# Redesigning a minibinder against a phospholipase D-like protein

The target was a phospholipase D-like protein from Actinomycetes.

Target sequence: MARGYSKAIRRARRLIYLEDQYMWSAEVAQLFADALRENPELHLVVVVPRVPDQDGAIARTPQYVGRWQALQMVRRAGRDRVHVFDVENHEGTPVYVHAKVCVVDDVWASVGSDNFNRRSWTHDSELSSAVLDTTLDPREPRDPAGTGDGARTFARDLRLVLAREHTDRAADGSEDADLLDPDAFVTTLETQADELDAWHAGGRRGLRPRGRLRHHRPEQLSFPTRLWATPLYRLLDDPDGRPLRLRRRGEF

Starting binder: QEFKIKVYDGGKRRYVIHAEMDDNKIEIRVDSSRYSEYIDRIVSVIIRVLKSILRRKGKEAEVEIKYN

Predicted complex (target, then binder):
């Protein structure tokens, strides 16, 4: 992972927006956890692909155990300031997340992709980027972090392009008003996911609410998988050492 | 408007993508001796963002991509 990625996360104050298909390393998850503990106004929004039900082959891989443990680490640090979603199409089918995106306070952005030819639970084998944009964004809030390092057009519009897609909003930005401010953004995504979840829980009666985000339910590993994957993962990849039972505490 | 994207493989820089735009044109140059499908994914995201910026202003642009 690039040094600029670490520096951006450590400087985060109000909003980190992530889209990631696979797991962050324990080291990267610790960066997010530390930022959340250090900055009580910081929110972390994560969009991940939904893991298939417990009998799916992907749910049993070390990659998904590592993702669960990384998410648990950040959820423990940030609690209600950590917002994890997955995406479905309008038929309710989970949608694959292809890009790796990180936007920090609309000031800094990274765009990458996963390497499908390797086991991806280590980040050393993936491409990453840092976007250098000097164009200040004139839309309020101009200084979302409060540090005098104002929002950049590229970083902000990257977050907005993805958010419009996930919330079924017009691509031209005419519906962006409640996506700009970090707190309004979080509330908007949470409300959309609450409404879609409720529509599914109520038996899908009536008009489907707008949007594609669902609250991400933590992976529920089968009993044999938990016996194998948790000890192996701890020995090989993640020195965290925390037991899988703590997953239930981070169920947002 | 000008953007520079540095792309790293295993912590080493492999590519620099230069993106420029005005009201009518988006130009992307990729400085690399090697092609990778992962670069195409990054370029695709860059184009989506730049088109979105122009569309907010009521404009559309022609996209030109060059590999060096």
């Amino acid at each position: 992972m690039a040094r600029g990625y670490s520096k951006a996360i450590r400087r985060a104050r109000r909003l980190i927006y992530l889209e990631d298909q696979y797991m962050w390393s324990a080291e990267v998850a610790q960066l997010f956890a530390d930022a959340l503990r250090e900055n009580p106004e910081l929110h972390l929004v994560v969009v991940v692909p939904r893991v298939p039900d417990q009998d799916g082959a992907i749910a049993r891989t070390p990659q998904y155990v590592g993702r669960w443990q990384a998410l648990q680490m950040v959820r423990r640090a940030g609690r209600d300031r950590v917002h994890v979603f997955d995406v479905e199409n309008h038929e309710g089918t989970p949608v694959y997340v292809h890009a790796k995106v990180c936007v920090v306070d609309d000031v800094w952005a990274s765009v990458g992709s996963d390497n499908f030819n390797r086991r991806s639970w280590t980040h050393d084998s993936e491409l990453s980027s840092a976007v250098l944009d000097t164009t200040l964004d004139p839309r309020e809030p101009r200084d979302p972090a409060g540090t005098g390092d104002g929002a950049r057009t590229f970083a902000r519009d990257l977050r907005l392009v993805l958010a419009r897609e996930h919330t079924d909003r017009a691509a031209d930005g005419s519906e962006d008003a409640d996506l700009l401010d970090p707190d309004a953004f979080v509330t908007t995504l949470e409300t959309q996911a609450d409404e879609l979840d409720a529509w599914h829980a109520g038996g899908r009666r009536g008009l489907r609410p707008r949007g594609r985000l669902r609250h991400h339910r933590p992976e529920q590993l089968s009993f044999p998988t938990r016996l194998w994957a948790t000890p192996l993962y701890r020995l090989l990849d993640d020195p965290d050492g925390r037991p899988l039972r703590l997953r239930r505490r981070g169920e947002f | 408007q000008e953007f520079k994207i540095k792309v790293y493989d295993g912590g080493k820089r492999r590519y620099v993508i230069h993106a420029e735009m005005d009201d009518n044109k988006i130009e992307i140059r990729v400085d690399s001796s090697r092609y990778s499908e992962y670069i195409d994914r990054i370029v695709s995201v860059i184009i989506r963002v730049l088109k979105s910026i122009l569309r907010r202003k009521g404009k559309e642009a022609e996209v030109e991509i060059k590999y060096n």

All structures and outcomes here were computed by a prediction model, and real binding may differ.

## Trial 1: Lys4Tyr, Arg41Lys, Arg55Phe, Arg56Asn

Once Lys4Tyr, Arg41Lys, Arg55Phe and Arg56Asn were made, the binder was predicted to grip far more loosely than the starting design, which remained the running best. On the binder's first helix, Arg56 had formed a salt bridge with target Asp157, which neutral asparagine could not replace. Phe55 kept its predecessor's contacts, but Lys41 lost target Phe116 and Tyr4 stopped packing against target Leu132. Any of these losses could have contributed.

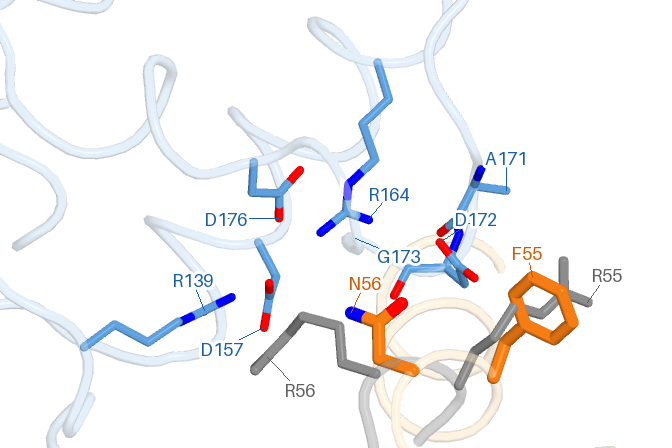
Arg56Asn and Arg55Phe near target Asp157, Ala171 and Asp172, with old side chains gray, new ones orange and target residues blue. Each close-up shows one of several predicted models, with close polar atoms joined by dashes; the text counts only contacts that most of the models share.

## Trial 2: Phe3Tyr, Arg55Lys, Arg56Asp

The Phe3Tyr, Arg55Lys, Arg56Asp variant was set against the running best, and its predicted binding was far inferior. Binder Asp56 put a negative charge beside target Asp157, probably turning attraction into repulsion. The binder shifted, and on its first strand Tyr3 lay against target Thr135, having left the Asp133 and Phe154 that phenylalanine had touched.

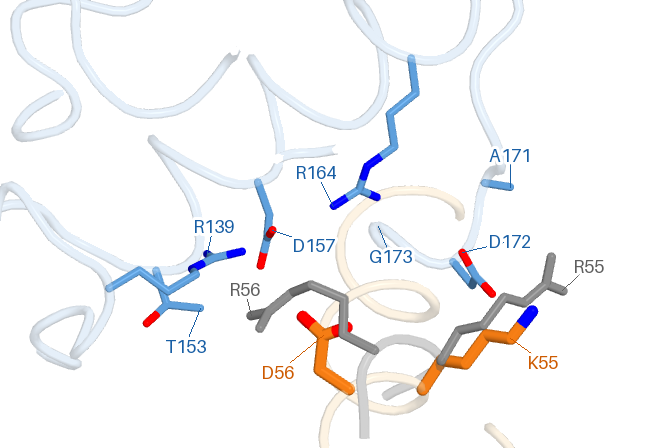
Arg56Asp and Arg55Lys near target Arg139, Asp157 and Asp172.

## Trial 3: Lys4Arg, Gly10Asn, Leu50His

Carrying Lys4Arg, Gly10Asn and Leu50His, the binder was expected to bind worse than the running best. Its Arg4 kept the backbone hydrogen bond to target Leu132 but lost the packing, while Asn10 gained a backbone bond to target Glu126. Binder His50 still met target Phe154, though a polar ring may suit that greasy surface less than leucine does.

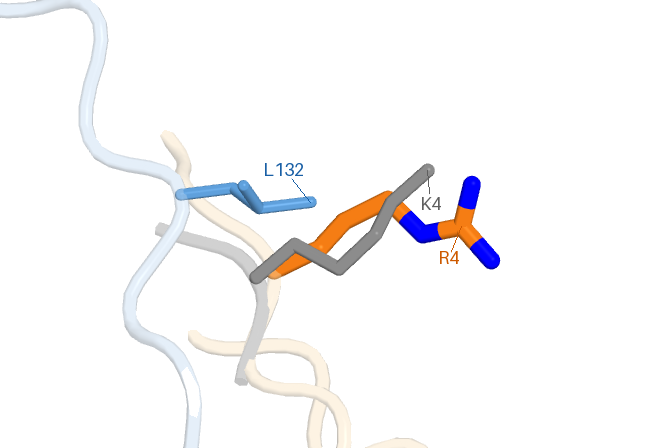
Lys4Arg beside target Leu132, with the old binder laid onto the new pose.

## Trial 4: Val7Pro, Arg41His, Arg56Ile

When it came to Val7Pro, Arg41His and Arg56Ile, predicted binding got worse. Binder Ile56 could not form the salt bridge to target Asp157, and proline, lacking a backbone NH, may have strained the first strand. The binder moved, and a new hydrogen bond from its His41 to the backbone of target Gly112 was apparently not enough to compensate.

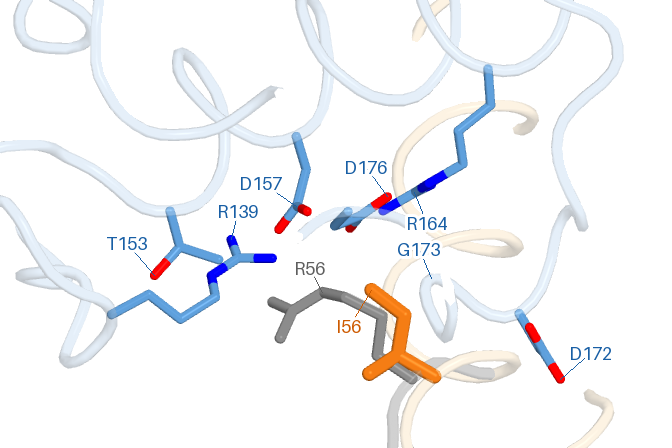
Arg56Ile near target Arg139, Asp157 and Arg164.

## Trial 5: Glu2Lys, Lys4Ile, Ser36Thr

With Glu2Lys, Lys4Ile and Ser36Thr, the modelled interface was likely about equal to that of the running best, which was retained. Binder Ile4 preserved both the backbone bond and the packing with target Leu132. Binder position 2 only grazed the target and loop position 36 made no lasting contact, so little had changed.

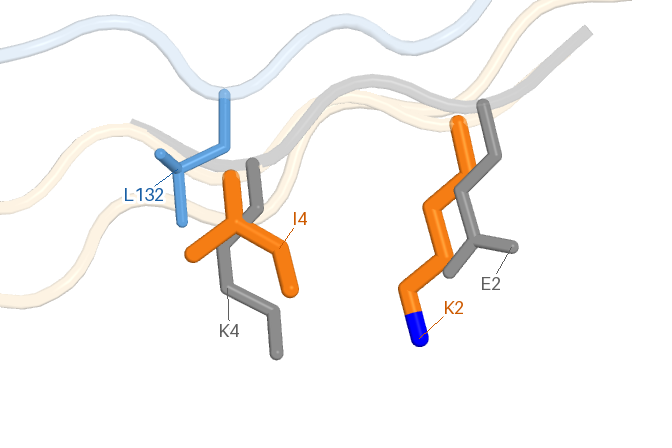
Lys4Ile and Glu2Lys beside target Leu132.

## Trial 6: Gln1Leu, Tyr8Leu, Gly10Tyr, Ser52Trp

Once Gln1Leu, Tyr8Leu, Gly10Tyr and Ser52Trp were made, the predicted grip was far looser than the running best's. The variant could not be placed reliably, so its contacts offered no explanation. Binder Ser52 had hydrogen-bonded to target Arg164, and bulky tryptophan may not have fitted there.

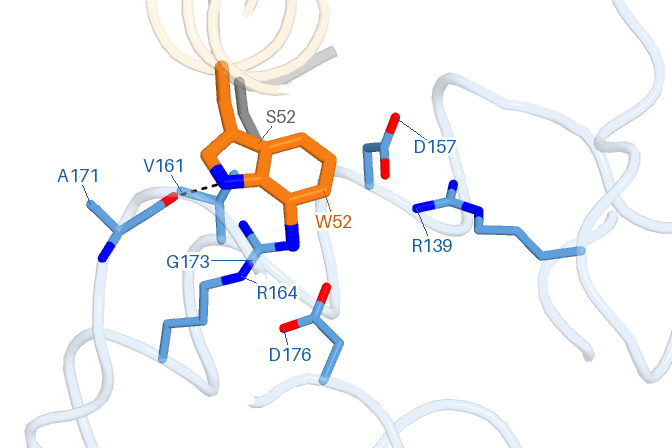
Ser52Trp near target Asp157, Val161 and Arg164.

## Trial 7: Tyr8Leu, Arg48Lys, Arg56Lys

The Tyr8Leu, Arg48Lys, Arg56Lys variant proved far inferior to the running best in predicted binding. Both lysines kept the binder's salt bridges, position 48 to target Glu165 and position 56 to target Asp157, so preserving charge was not sufficient. Binder Lys56 no longer packed against target Arg139, and Leu8 lost the backbone hydrogen bond to target Ser128, which may have loosened the pairing of the two proteins' strands.

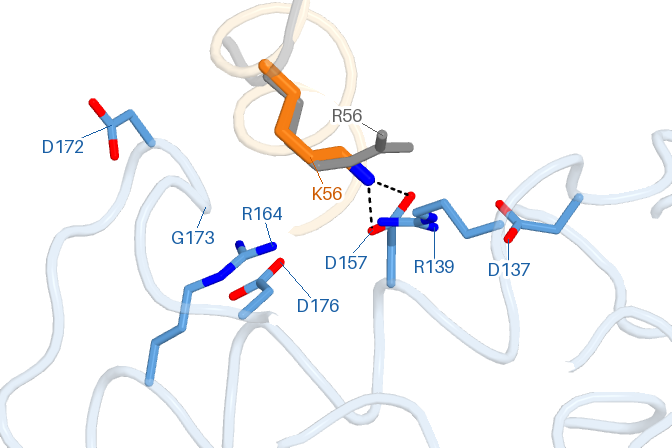
Arg56Lys near target Arg139, Asp157 and Arg164.

## Trial 8: Ile5Asp, Tyr8Phe, Tyr38Pro, Ile53Val

Carrying Ile5Asp, Tyr8Phe, Tyr38Pro and Ile53Val, the binder was predicted to bind worse than the running best. It shifted, losing its backbone bonds to target Ser128, Ala130 and Leu132. Binder Ile5 had rested on target Val131, a hydrophobic spot that probably disfavors a charge, and Asp5 bonded to target Thr134 instead. Of the binder's Tyr38 contacts, proline kept only target Ser113.

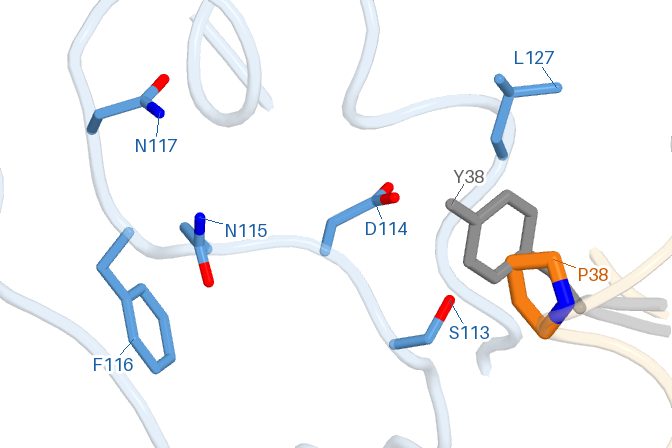
Tyr38Pro near target Ser113, Asn115 and Leu127.

## Trial 9: Val7Ser, Val45Ser, Arg55Lys, Arg56Tyr

With Val7Ser, Val45Ser, Arg55Lys and Arg56Tyr, computed binding got far worse, and no trustworthy placement emerged. Binder Val45 had packed against target Val111, and Arg56 had paired with target Asp157. Giving up both a hydrophobic contact and a charge pair was a plausible but unconfirmed cause.

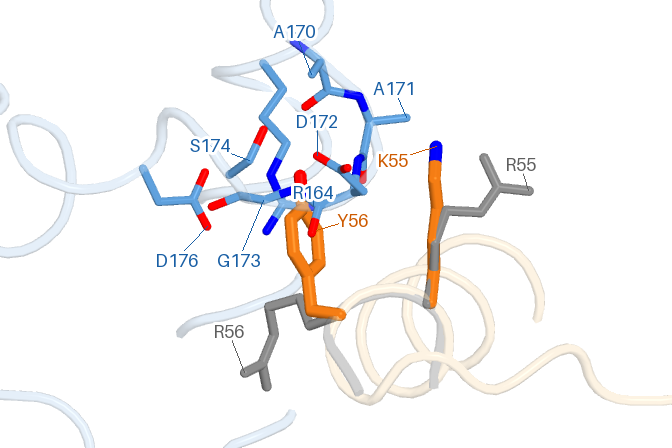
Arg56Tyr and Arg55Lys near target Arg164, Ala171 and Asp172, with the variant laid onto the earlier pose.

## Trial 10: Gln1Glu, Tyr38Thr, Val49Ile, Arg56Lys

The predicted interface for Gln1Glu, Tyr38Thr, Val49Ile and Arg56Lys was likely far worse than that of the running best. The binder's position was again too uncertain for contacts to explain why. Its Val49 had nestled against target Phe154, Asp157 and Leu158, where even one extra carbon might cause crowding.

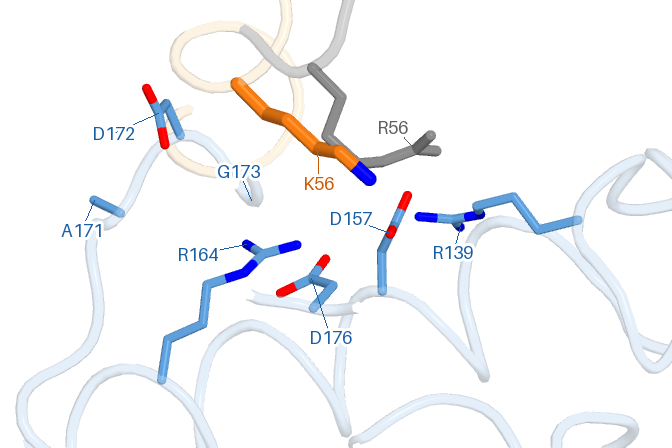
Arg56Lys near target Arg139, Asp157 and Asp172.

## Trial 11: Gln1Met, Lys6Leu, Ser36Thr, Tyr67Phe

Once Gln1Met, Lys6Leu, Ser36Thr and Tyr67Phe were made, the binder was predicted to grip more tightly, and it became the running best with all four carried forward. Binder Gln1 had touched target Thr135, whereas Met1 reached target Thr153 and Phe154, bringing a flexible, nonpolar chain to the aromatic ring. Binder Leu6 kept the backbone bond to target Ala130 and offered target Leu132 a fully hydrophobic partner.

Elsewhere, binder Phe3 gained target Val131, while Lys4 stopped packing against target Leu132. Binder Thr36 and Phe67 made no lasting target contact. Better hydrophobic matching may explain the gain, though no substitution was tested alone.

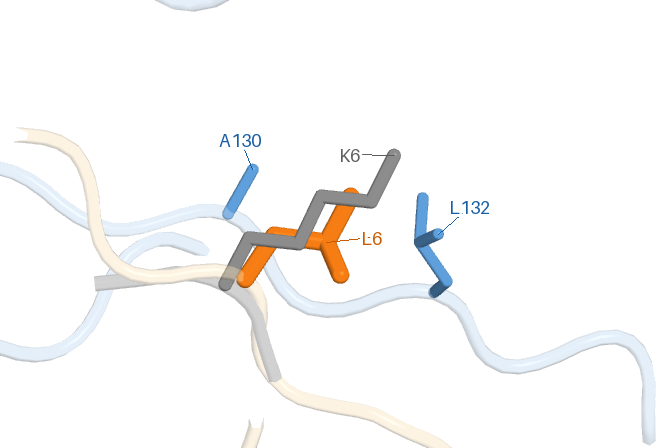
Lys6Leu beside target Ala130 and Leu132.

## Trial 12: Tyr35Arg, Tyr38Ser, Ser44Ala

The Tyr35Arg, Tyr38Ser, Ser44Ala variant showed superior predicted binding and became the running best, adding these three to the previous four. By then, binder Tyr38 had been touching target Gly112 and Leu127 and hydrogen-bonding to the latter's backbone. Ser38 kept only the Leu127 packing, but binder Ile42 gained contact with target Gly112 and Ser113. Binder Asp9 also came near the like charge of target Asp124.

The helix may have settled closer, although shrinking position 38 had not been enough in the proline and threonine variants. Binder Arg35 and Ala44 had no steady target partner, but alanine may have stabilized the helix.

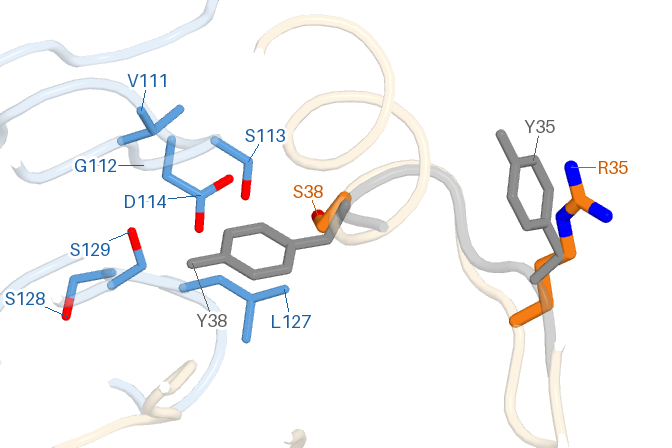
Tyr38Ser and Tyr35Arg with target Gly112, Ser113 and Leu127.

## Trial 13: Tyr15Trp, Leu50Gln, Ile53Ala, Arg56Glu

Carrying Tyr15Trp, Leu50Gln, Ile53Ala and Arg56Glu, the binder was expected to bind worse than the running best. Its Glu56 formed salt bridges with target Arg139 and Arg164 but also faced the acidic Asp157 and Asp176. Binder Gln50 lost target Phe154, and Ala53 gave up the packing against target Thr153 and Asp157. These losses may have outweighed the new contact between binder Trp15 and target Leu127.

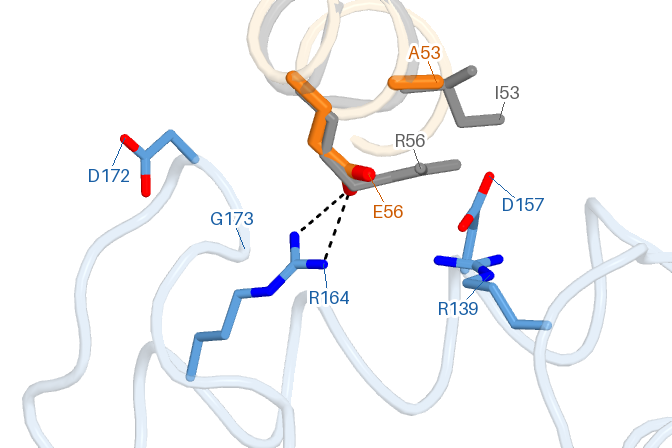
Arg56Glu and Ile53Ala near target Arg139, Asp157 and Arg164, with the old binder laid onto the new pose.

## Trial 14: Ile5Leu, Tyr15Arg, Arg48Glu

When it came to Ile5Leu, Tyr15Arg and Arg48Glu, predicted binding got far worse. Binder Arg48 had lain against target Val161 and paired with Glu165. Glutamate lost both and touched target Tyr96 instead, making charge reversal a likely contributor. Binder Leu5 still met target Val131, but Arg15 lost a faint contact with target Leu127, and Leu50 came away from target Phe154.

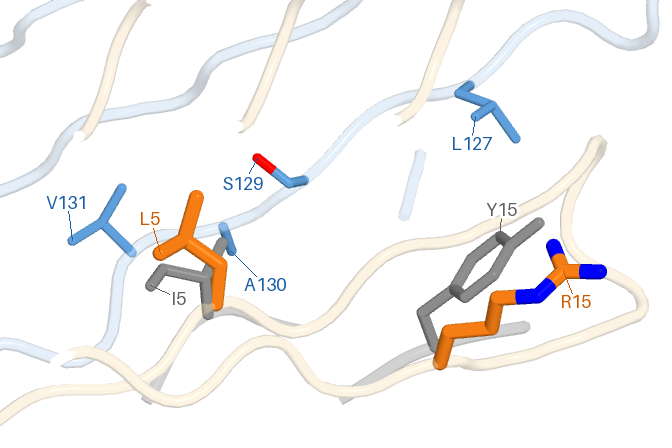
Ile5Leu and Tyr15Arg near target Leu127, Ser129 and Val131.

## Trial 15: Ile5Arg, Tyr8Lys, Val49Ile, Ile53Met

With Ile5Arg, Tyr8Lys, Val49Ile and Ile53Met, the modelled interface was likely far worse than that of the running best. The binder moved, its Arg5 pairing with target Glu19 and Glu165, and its Lys8 with target Asp53 and Asp55. Its backbone bonds to target Ser128 and Leu132 disappeared, and Met53 left target Thr153 and Asp157. New salt bridges seemed a poor trade for the original strand pairing.

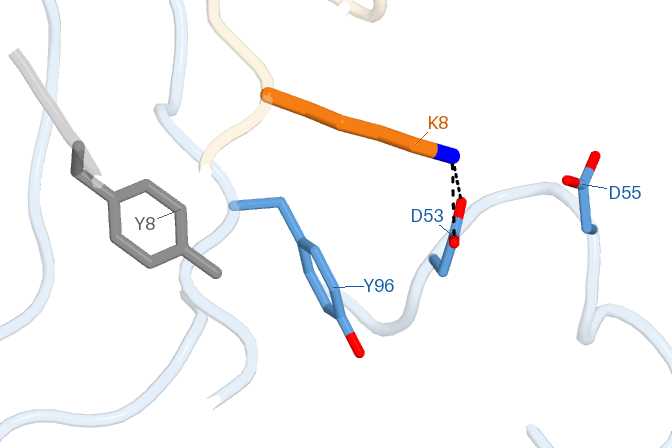
Tyr8Lys near target Asp53, Asp55 and Tyr96, with the old binder laid onto the new pose.

## Trial 16: Val7Gly, Gly10Lys, Ile39Asn

Once Val7Gly, Gly10Lys and Ile39Asn were made, the predicted grip was far looser than the running best's. Binder Val7 had packed against target Leu127, and Ile39 had brushed it. None of the new residues held a target contact, and the binder shifted. Glycine probably removed packing while making the strand floppier.

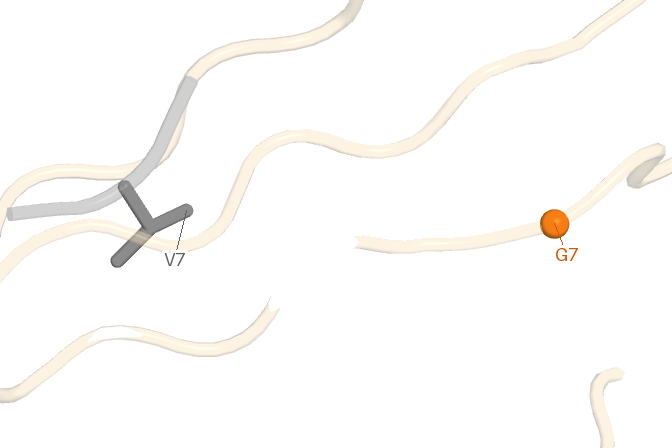
Val7Gly, with the old binder laid onto the new pose and no target residue close enough to draw.

## Trial 17: Tyr8Phe, Ser38Ala, Arg55Pro

The Tyr8Phe, Ser38Ala, Arg55Pro variant was far inferior to the running best in predicted binding. Binder Phe8 kept its backbone bond to target Ser128 but lost target Ala2, while Ala38 still touched target Leu127. Binder Pro55 lost arginine's contacts with target Ala171 and Asp172, and may also have distorted the helix beside Arg56.

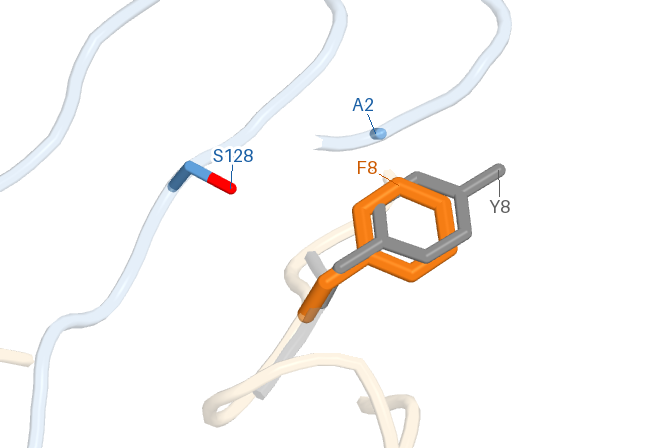
Tyr8Phe beside target Ala2 and Ser128.

## The final design

The best design came from trial 12 and carried Gln1Met, Lys6Leu, Tyr35Arg, Ser36Thr, Tyr38Ser, Ser44Ala and Tyr67Phe. It was predicted to bind far better than the starting design, with a confidently modelled interface.

Final binder: MEFKILVYDGGKRRYVIHAEMDDNKIEIRVDSSRRTESIDRIVAVIIRVLKSILRRKGKEAEVEIKFN

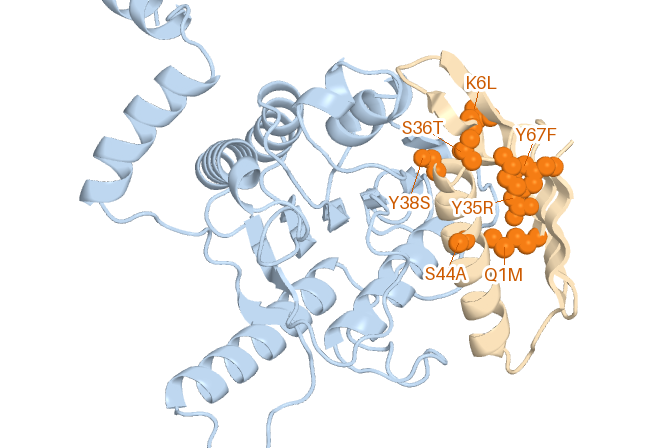
The final complex, with the target pale blue, the binder pale orange and side chains that differ from the start as orange spheres.

## What this target wants

The predictions favored a binder strand whose positions 4, 6 and 8 formed backbone hydrogen bonds with target Leu132, Ala130 and Ser128. Nonpolar side chains suited its Met1, Phe3, Ile5, Leu6 and Val7, which between them covered target Phe154, Val131, Leu132 and Leu127. Every variant replacing binder Tyr8 fared worse.

On the binder's helix, they favored hydrophobic Ile42 and Val45 against target Val111, and Ile46, Val49, Leu50 and Ile53 on the target helix bearing Phe154. Small polar residues fitted at binder position 38, by target Leu127, and 52, by target Arg164. Arginine was preferred at binder position 48 for target Glu165, at 55 for target Ala171 and Asp172, and at 56 for target Asp157. Even variants with lysine there fell short.

Substitutions always came in groups, so these preferences were inferences. The predictions argued against charges at binder position 5, proline or glycine at 7, polar residues on the helix's hydrophobic face, and acidic replacements for its arginines.